Antibody substitutions against a Nonomuraea XRE-family regulator

This site asks an antibody to pair with charged side chains, cover exposed aromatic rings and satisfy polar backbone groups, all on one patch of helices and loops. The target was a Nonomuraea transcriptional regulator with an XRE-family helix-turn-helix domain, and the binder was an antibody Fv. All structures, and all judgments of whether binding rose, fell or held, were computed rather than measured.

Target sequence: MTESLGRYLEAARVQAGHSLRHLARVTGLSFSSLYRILNDEVERPSAANLAALARALDLPVSEVFTRAGITGLADLDTLLRAEYGLSDQAIAEIHAIIDADRQKGEQP

Starting design: VH: QVQLVQSGAEVKKPGASVKVSCKAFGYTFTTSMIHWVRQAPGQGLEWVGWIDANDGFARYAQKFQGRVTMTRDTSISTAYMELSRLRSDDTAVYYCARDDMGGPTPLDSWGQGTMVTVSS VL: DIQMTQSPSSVSASVGDRVTIACQASQYIYDELNWYQQRPGKAPQLLIYAASNLQSGVPSRFSGSGSGTDFTLTINSLQPEDFATYYCQQDYNAPLTFGGGTKLEIK

A model of the two together, with the target as the first chain:
């Protein structure tokens, strides 16, 4: 399987039988932007574009973000703001839930 | 009605450059790509490249890399193709064609063609 | 680059005949194959897109079929205006590539 973002997305497109034209239409990306992403010619594709591609190709958003170099918990806040428009307070509440759950899981 | 109108025929000597224009009518120019396709006398169609009319990003066939430049002027809805260091086998009719990325069909409108003759 | 091989390079036929033109891609291109008609001295015109979809205004005697690597354009009951050159073209990957063309001549 491919390791790069472009190869990963292209393999999924081929597997799904989706044309580049179809992808451009359903994602709202220009043909030139889509072409560049699939050929690894965009250094930092936007989170919105990656999420739209993941949705259109029925891929996990986390897997697409990982291959774009958007990884780990630091990227969770970015995703939550970018995709869902969450407030700082909402994000802080999510962190509190995560911390509380981790404490329970760590008890012997 | 979508229409692409190209500049007139050109006669050039080897080593010169030519710049062909393609003016778009009847649609929003920046929503499309413009492809350039050439046809040598008695020969088939050969893709030269495309340009995104919105952002100006262009991609060329490998054969033309380094000799072709595609540009556009959105204020007059016009795309351009410039081919440098001309040689006799560049003699061809050069077509522009619209690719309406918002629709299902590629290359659905073509210009009338521009004859470029390269002779010593 | 994806190579497109058309056959035959020319065919002679009479008005009323049925003609088929073949196009083969050097790799799997699903249904991303287009057909163009070019009359002498004119620009090409889109005839069929995505292997089998008729462009608006194209007579129903034209049809396209195939997927993967092997595609066919069929013209039923040829008319005088159908004597032209036909090109297939793949739209799957850049660079876009055309078949060598099939010239349809009146017998």
């Amino acid at each position: 399987m491919t390791e790069s973002l472009g190869r990963y997305l292209e393999a999924a497109r081929v597997q799904a039988g989706h044309s580049l034209r179809h992808l451009a239409r359903v994602t709202g990306l220009s043909f030139s932007s889509l072409y560049r992403i699939l050929n690894d010619e965009v250094e930092r594709p936007s989170a919105a574009n990656l999420a739209a591609l993941a949705r259109a190709l029925d891929l996990p958003v986390s897997e697409v973000f990982t291959r774009a170099g958007i990884t780990g918990l630091a990227d969770l806040d970015t995703l939550l703001r970018a995709e869902y428009g969450l407030s700082d307070q909402a994000i802080a509440e999510i962190h509190a839930i995560i911390d509380a759950d981790r404490q329970k899981g760590e008890q012997p | 009605q979508v229409q692409l109108v190209q500049s007139g025929a050109e006669v050039k000597k080897p080593g010169a450059s030519v710049k062909v224009s393609c003016k778009a009518f009847g649609y929003t120019f920046t929503t499309s790509m413009i492809h350039w396709v050439r046809q040598a006398p008695g020969q088939g169609l050969e893709w030269v490249g495309w340009i995104d009319a919105n952002d100006g990003f262009a991609r060329y066939a490998q054969k033309f890399q380094g000799r072709v430049t595609m540009t556009r002027d959105t204020s007059i809805s016009t795309a351009y193709m410039e081919l440098s260091r001309l040689r006799s086998d560049d003699t061809a009719v050069y077509y522009c064609a619209r690719d309406d990325m918002g629709g299902p069909t590629p290359l659905d409108s073509w210009g009338q063609g521009t004859m470029v003759t390269v002779s010593s | 680059d994806i190579q497109m091989t058309q056959s035959p390079s020319s065919v002679s036929a009479s008005v009323g005949d049925r003609v088929t033109i073949a196009c083969q891609a050097s790799q799997y291109i699903y249904d991303e194959l287009n057909w163009y008609q070019q009359r002498p001295g004119k620009a090409p015109q889109l005839l069929i897109y995505a292997a089998s979809n008729l462009q608006s205004g194209v007579p129903s005697r034209f049809s396209g079929s195939g997927s993967g690597t092997d595609f066919t354009l069929t013209i039923n009951s040829l008319q005088p205006e159908d004597f032209a050159t036909y090109y297939c073209q793949q739209d799957y990957n850049a660079p876009l590539t055309f078949g060598g063309g099939t010239k349809l001549e009146i017998k």

Numbering is sequential along each chain rather than following an antibody scheme. Binder residues are marked heavy or light, and all others belong to the target. The starting design served as the first running best.

1. With heavy Arg59→Lys, the binder was predicted to perform like the running best. Arginine, in CDR-H2, had rested against target Tyr35 and formed a salt bridge with Glu41. Lysine lost the bridge but kept the packing and added a hydrogen bond to Tyr35, which may have compensated. Arginine was retained.

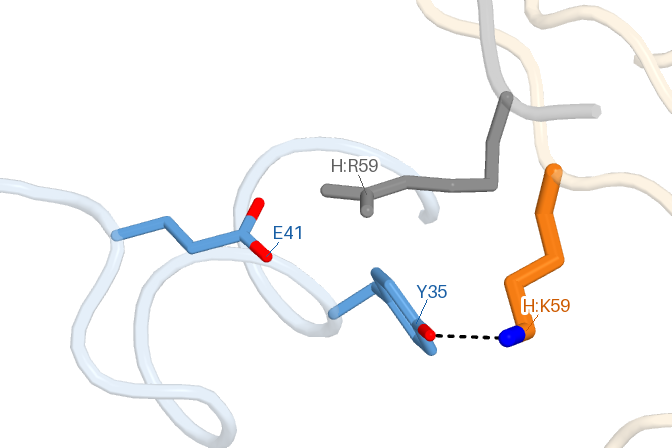
Heavy Arg59→Lys beside Tyr35 and Glu41, with the old side chain gray, the new one orange and the target's residues blue. In every panel, a dashed line is a polar contact in that particular model; the description keeps to bonds found in a majority of the models.

2. For the heavy Arg59→Asn/heavy Gly103→Gln variant, predicted binding strength shrank. The arginine had engaged target Tyr35 and Glu41, while the glycine, in CDR-H3, had only grazed Arg21. No reliable pose emerged, and the loss could not be assigned to either substitution.

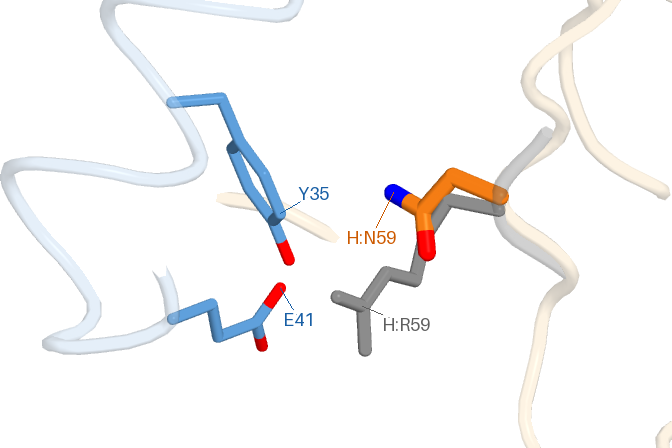
Heavy Arg59→Asn, laid onto the earlier design's pose, with target Tyr35 and Glu41.

3. Heavy Asp52→His/heavy Asp99→Glu was expected to render the binder far less potent at binding than the running best. Heavy Asp52 had hydrogen-bonded to target Ser32, and heavy Asp99 had formed a salt bridge with Arg21. Both contacts may need a short side chain, but the variant could not be placed confidently enough to check.

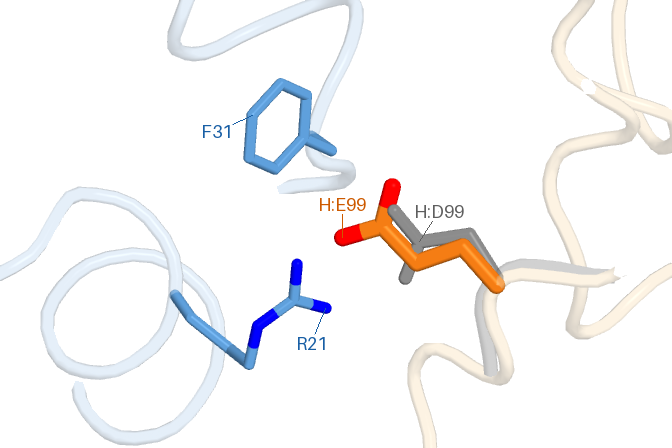
Heavy Asp99→Glu, superimposed on the earlier design's pose, with target Arg21 and Phe31.

4. As a result of heavy Asp52→Asn/light Ser52→Asp, much predicted affinity was lost. The first substitution removed the charge from a hydrogen-bond partner of target Ser32. The second added a charge in CDR-L2, where serine had made no lasting target contact. The pose was too uncertain to show what either did.

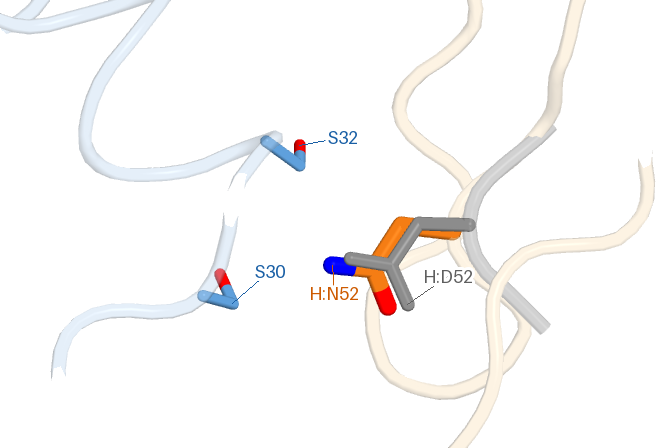
Heavy Asp52→Asn near target Ser30 and Ser32.

5. With light Tyr30→Asn/light Glu32→Tyr, the binder was predicted to outperform the running best. In CDR-L1, light Tyr30 had lain against target Val14 and Gly17 and hydrogen-bonded to the Val14 backbone; asparagine bonded to the Gly17 backbone instead. Light Glu32 had hydrogen-bonded to Ser19, whereas the new tyrosine spread across His18, Ser19 and His22. Light Tyr92 also gained a bond to the Val14 backbone and contact with Gly17 and His18. Broader coverage of this target loop plausibly explained the gain, and both substitutions were carried forward.

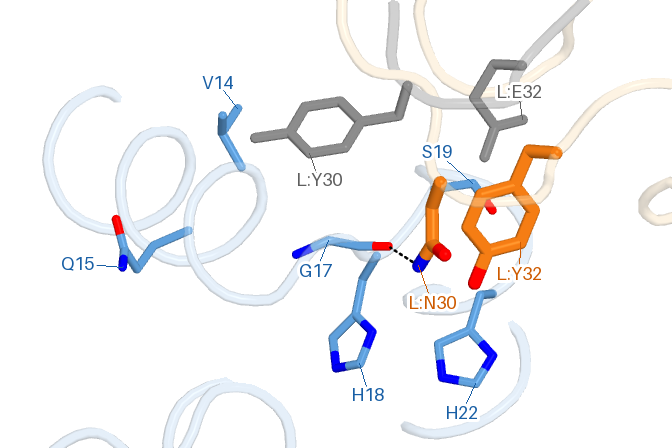
Light Tyr30→Asn/light Glu32→Tyr with target Val14, Gly17, His18, Ser19 and His22.

6. For the heavy Gly103→Asp/light Tyr32→Arg variant, computed binding strength fell sharply. The glycine had just brushed target Arg25, and the tyrosine had covered His18, Ser19 and His22. Trading that ring for a positive charge near a basic helix may have hurt, though no dependable pose was obtained and the aspartate could also have contributed.

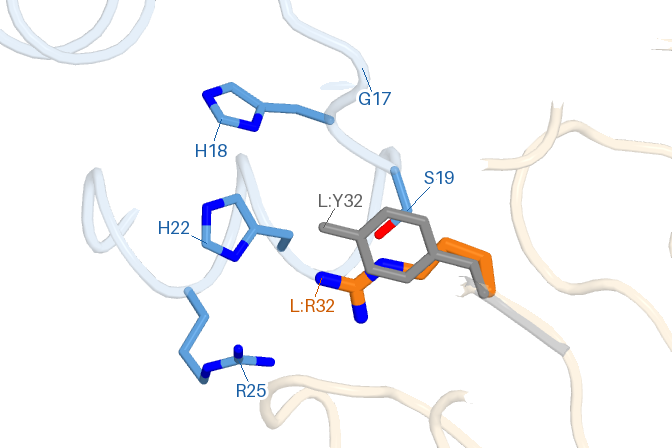
Light Tyr32→Arg, laid onto the earlier design's pose, with target His18, Ser19, His22 and Arg25.

7. Light Tyr32→Val/light Asp91→Gly was predicted to make the binder much weaker than the running best. Valine was probably too small to span target His18, Ser19 and His22, and glycine could not replace the aspartate's salt bridge with Arg21. The model gave no trustworthy pose, and the two effects remained entangled.

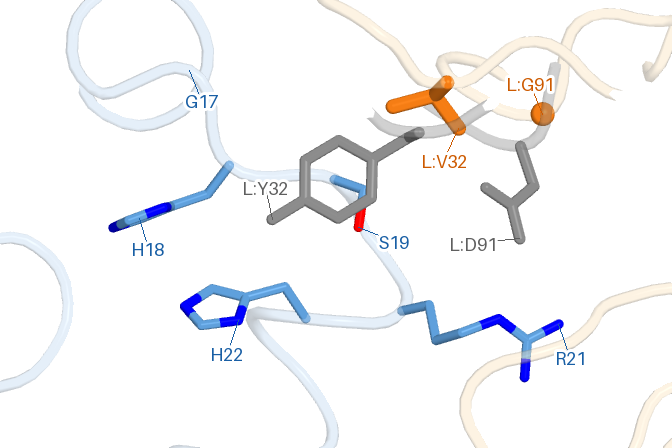
Light Tyr32→Val/light Asp91→Gly with target His18, Ser19, Arg21 and His22.

8. As a result of heavy Gly103→Trp/light Tyr92→Asp, modelled affinity dropped steeply. The tyrosine, in CDR-L3, had covered target Gly17, His18 and Ser19 and hydrogen-bonded to Arg13 and Val14, while the glycine had scarcely reached Arg25. Lost aromatic packing or added bulk could have been responsible, but the new contacts could not be established.

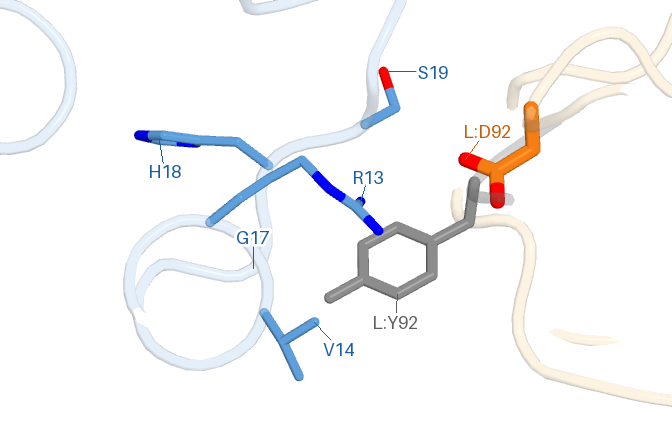
Light Tyr92→Asp with target Arg13, Val14, Gly17, His18 and Ser19.

9. With heavy Arg59→Phe, the binder was predicted to underperform the running best. Phenylalanine still lay against target Tyr35 but offered nothing to Glu41. Elsewhere, heavy Trp50 lost contact with Tyr35, light Asp91 its bridge to Arg21 and light Tyr92 its bond to Val14, although the CDR-H3 backbone gained bonds to Arg21. Since lysine had been tolerated without the Glu41 bridge, lost polarity or this wider rearrangement seemed the likelier cause.

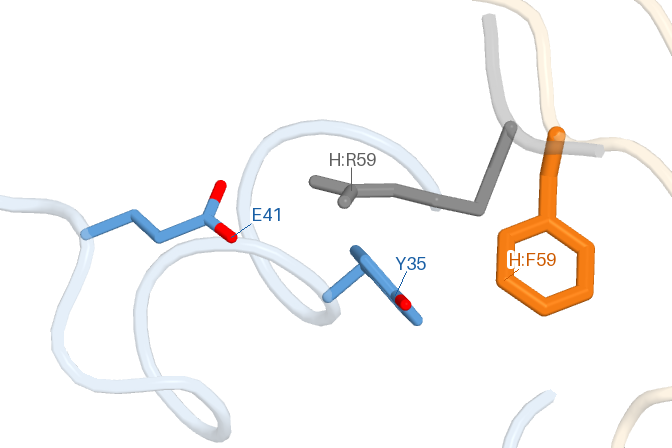
Heavy Arg59→Phe beside target Tyr35 and Glu41.

10. For the heavy Gly102→Leu/light Asn93→Pro variant, predicted binding strength held about level. Leucine made glancing contact with target Arg25, where glycine had had no steady partner. Proline gave up the asparagine's hydrogen bond to Arg13 and only skimmed Arg13 and Leu20, while light Tyr92 lost its bond to the Val14 backbone. Those bonds appeared dispensable here, and neither substitution was kept.

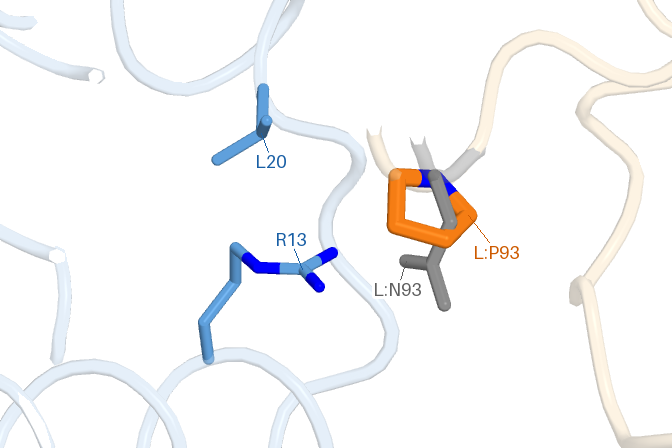
Light Asn93→Pro near target Arg13 and Leu20.

11. Light Asn93→Ile was expected to leave the binder far less potent at binding than the running best. It removed the side chain that had hydrogen-bonded to target Arg13, yet the proline design had lost that bond without evident cost. Isoleucine's branched shape may have fitted poorly, but with no reliable pose, the contacts did not explain the result.

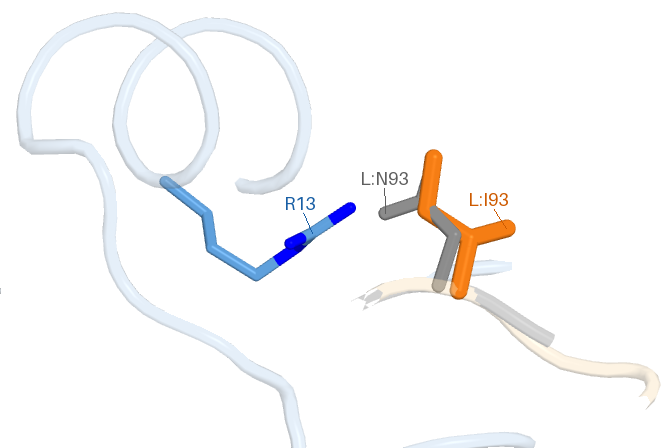
Light Asn93→Ile beside target Arg13.

12. As a result of heavy Asp52→Asn alone, predicted affinity was lost. Asparagine kept the hydrogen bond to target Ser32 but no longer packed against it. Arg21 also exchanged its salt bridge with light Asp91 for bonds to the CDR-H3 backbone. Because the two side chains are similar in size, the result suggested that a charged acceptor suited Ser32 better than a neutral amide.

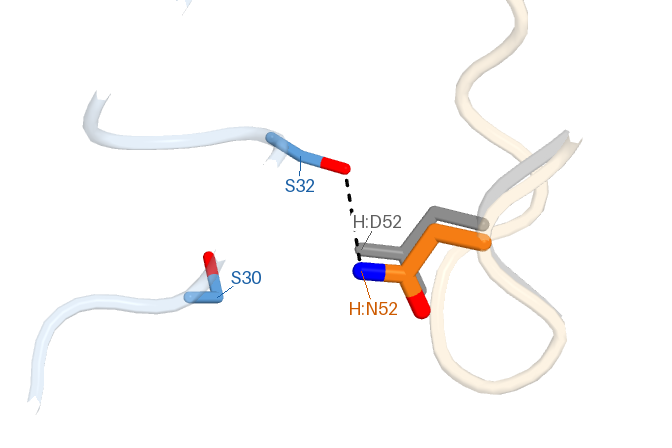
Heavy Asp52→Asn with target Ser30 and Ser32.

13. With heavy Ala53→Pro/heavy Met101→Phe, the binder was computed to perform much like the running best. Neither residue at heavy position 53 made steady target contact. Methionine had leaned on target Phe31, and phenylalanine reached Arg21 and Ala24 as well. The wider contact brought no evident benefit, and the pair was not retained.

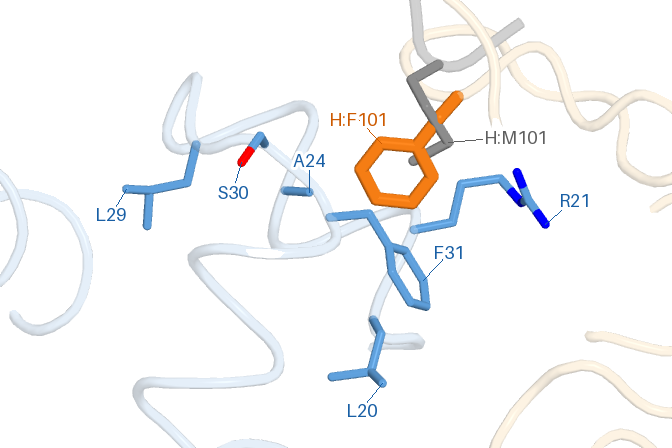
Heavy Met101→Phe with target Arg21, Ala24 and Phe31.

14. For the light Tyr92→Phe variant, predicted binding strength grew. Removing the hydroxyl replaced a hydrogen bond to the target's Val14 backbone with packing against that valine. The ring still covered Gly17, His18 and Ser19, and the residue's backbone still bonded to Arg13. A nonpolar ring tip probably suited this spot because burying a hydroxyl costs its bonds to water. This design became the running best.

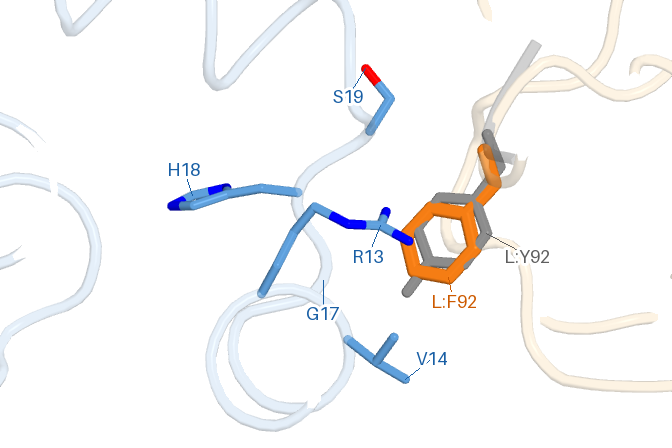
Light Tyr92→Phe with target Arg13, Val14, Gly17, His18 and Ser19.

15. Heavy Asp100→Tyr/light Asn93→Tyr was predicted to render the binder more potent at binding than the running best. Heavy Asp100 had hardly met target Arg21, whereas the tyrosine hydrogen-bonded to it through its backbone, as heavy Thr105 now did too. Light Tyr93 traded the asparagine's bond to Arg13 for packing on Val14. A better-seated CDR-H3, more cover for the valine, or both could have helped. The pair was carried forward.

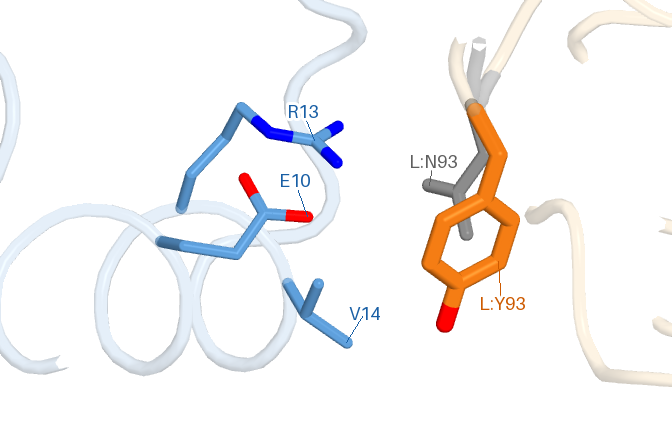
Light Asn93→Tyr near target Glu10, Arg13 and Val14.

16. As a result of heavy Arg59→Asn alone, modelled affinity was essentially neither gained nor lost. Like lysine, asparagine gave up the salt bridge to target Glu41 but packed against Tyr35 and hydrogen-bonded to it. This cast suspicion on heavy Gly103→Gln in design 2, although the surrounding sequence had since changed. Arginine stayed.

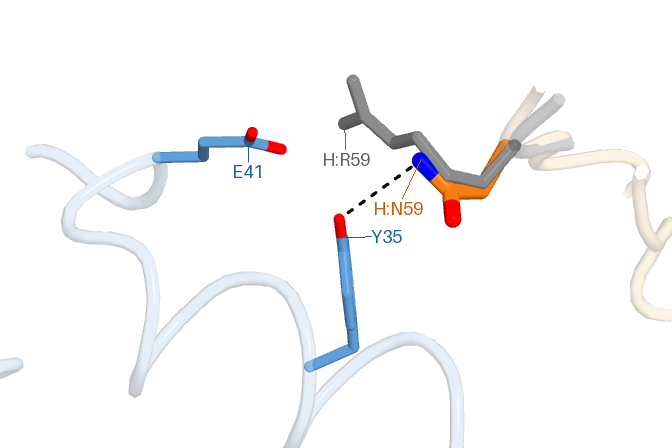
Heavy Arg59→Asn beside target Tyr35 and Glu41.

17. With heavy Phe57→Met/heavy Arg59→Gln, the binder was predicted to fall short of the running best. Phenylalanine had spanned target Ser32, Tyr35 and Arg36, but methionine missed Arg36. Glutamine touched Tyr35 with neither a hydrogen bond to it nor the bridge to Glu41. Arg21 lost its backbone bonds from heavy Gly103 and heavy Thr105, gaining contact with heavy Pro106 and a bridge to light Asp91. Thinner CDR-H2 contacts may have caused the decline, though neither substitution was isolated.

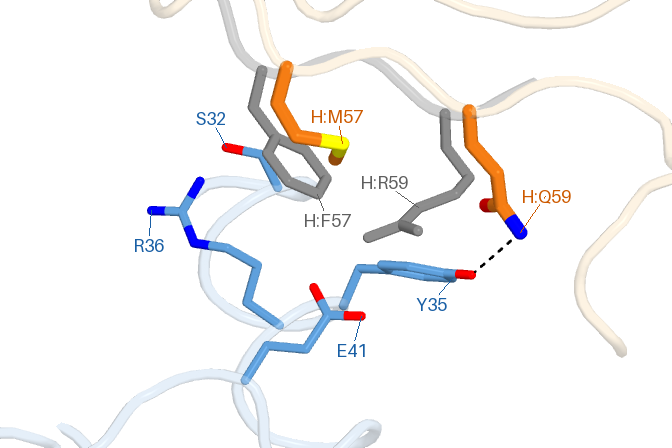
Heavy Phe57→Met/heavy Arg59→Gln with target Ser32, Tyr35, Arg36 and Glu41.

The best design overall was design 15, carrying heavy Asp100→Tyr/light Tyr30→Asn/light Glu32→Tyr/light Tyr92→Phe/light Asn93→Tyr. It was predicted to bind far better than the start, and its interface was modelled with moderate confidence.

Final design: VH: QVQLVQSGAEVKKPGASVKVSCKAFGYTFTTSMIHWVRQAPGQGLEWVGWIDANDGFARYAQKFQGRVTMTRDTSISTAYMELSRLRSDDTAVYYCARDYMGGPTPLDSWGQGTMVTVSS VL: DIQMTQSPSSVSASVGDRVTIACQASQYINDYLNWYQQRPGKAPQLLIYAASNLQSGVPSRFSGSGSGTDFTLTINSLQPEDFATYYCQQDFYAPLTFGGGTKLEIK

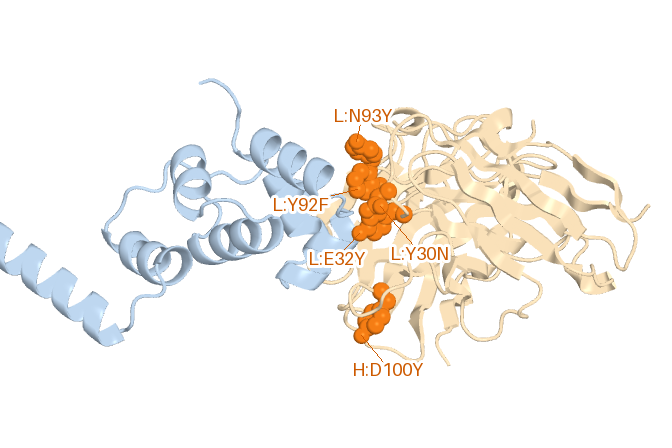
The whole final complex, with the target pale blue, the binder pale orange and side chains that differ from the start as orange spheres.

Along the target stretch from Val14 to His22, the predictions favored aromatic cover: tyrosine at light 32, phenylalanine at light 92 and tyrosine at light 93, with asparagine at light 30 bonding to the Gly17 backbone. Only the phenylalanine's benefit was shown alone. At target Arg21, they favored a salt bridge from heavy Asp99 and hydrogen bonds from the CDR-H3 backbone, with tyrosine at heavy 100 and glycine at heavy 103.

Around target Phe31, Ser32, Tyr35 and Arg36, the favored design combined short acids at heavy 52 and 55 with hydrophobic side chains at heavy 33, 50, 57 and 101, although heavy 33, 50 and 55 were never varied. Heavy 59 accepted arginine, lysine or asparagine, each making a polar contact with Glu41 or Tyr35.

The predictions argued against asparagine at heavy 52, phenylalanine at heavy 59 and isoleucine at light 93. Less directly, from paired substitutions, they discouraged removing the rings at light 32, light 92 or heavy 57, replacing light Asp91 with glycine, lengthening heavy Asp99, or adding a side chain at heavy 103.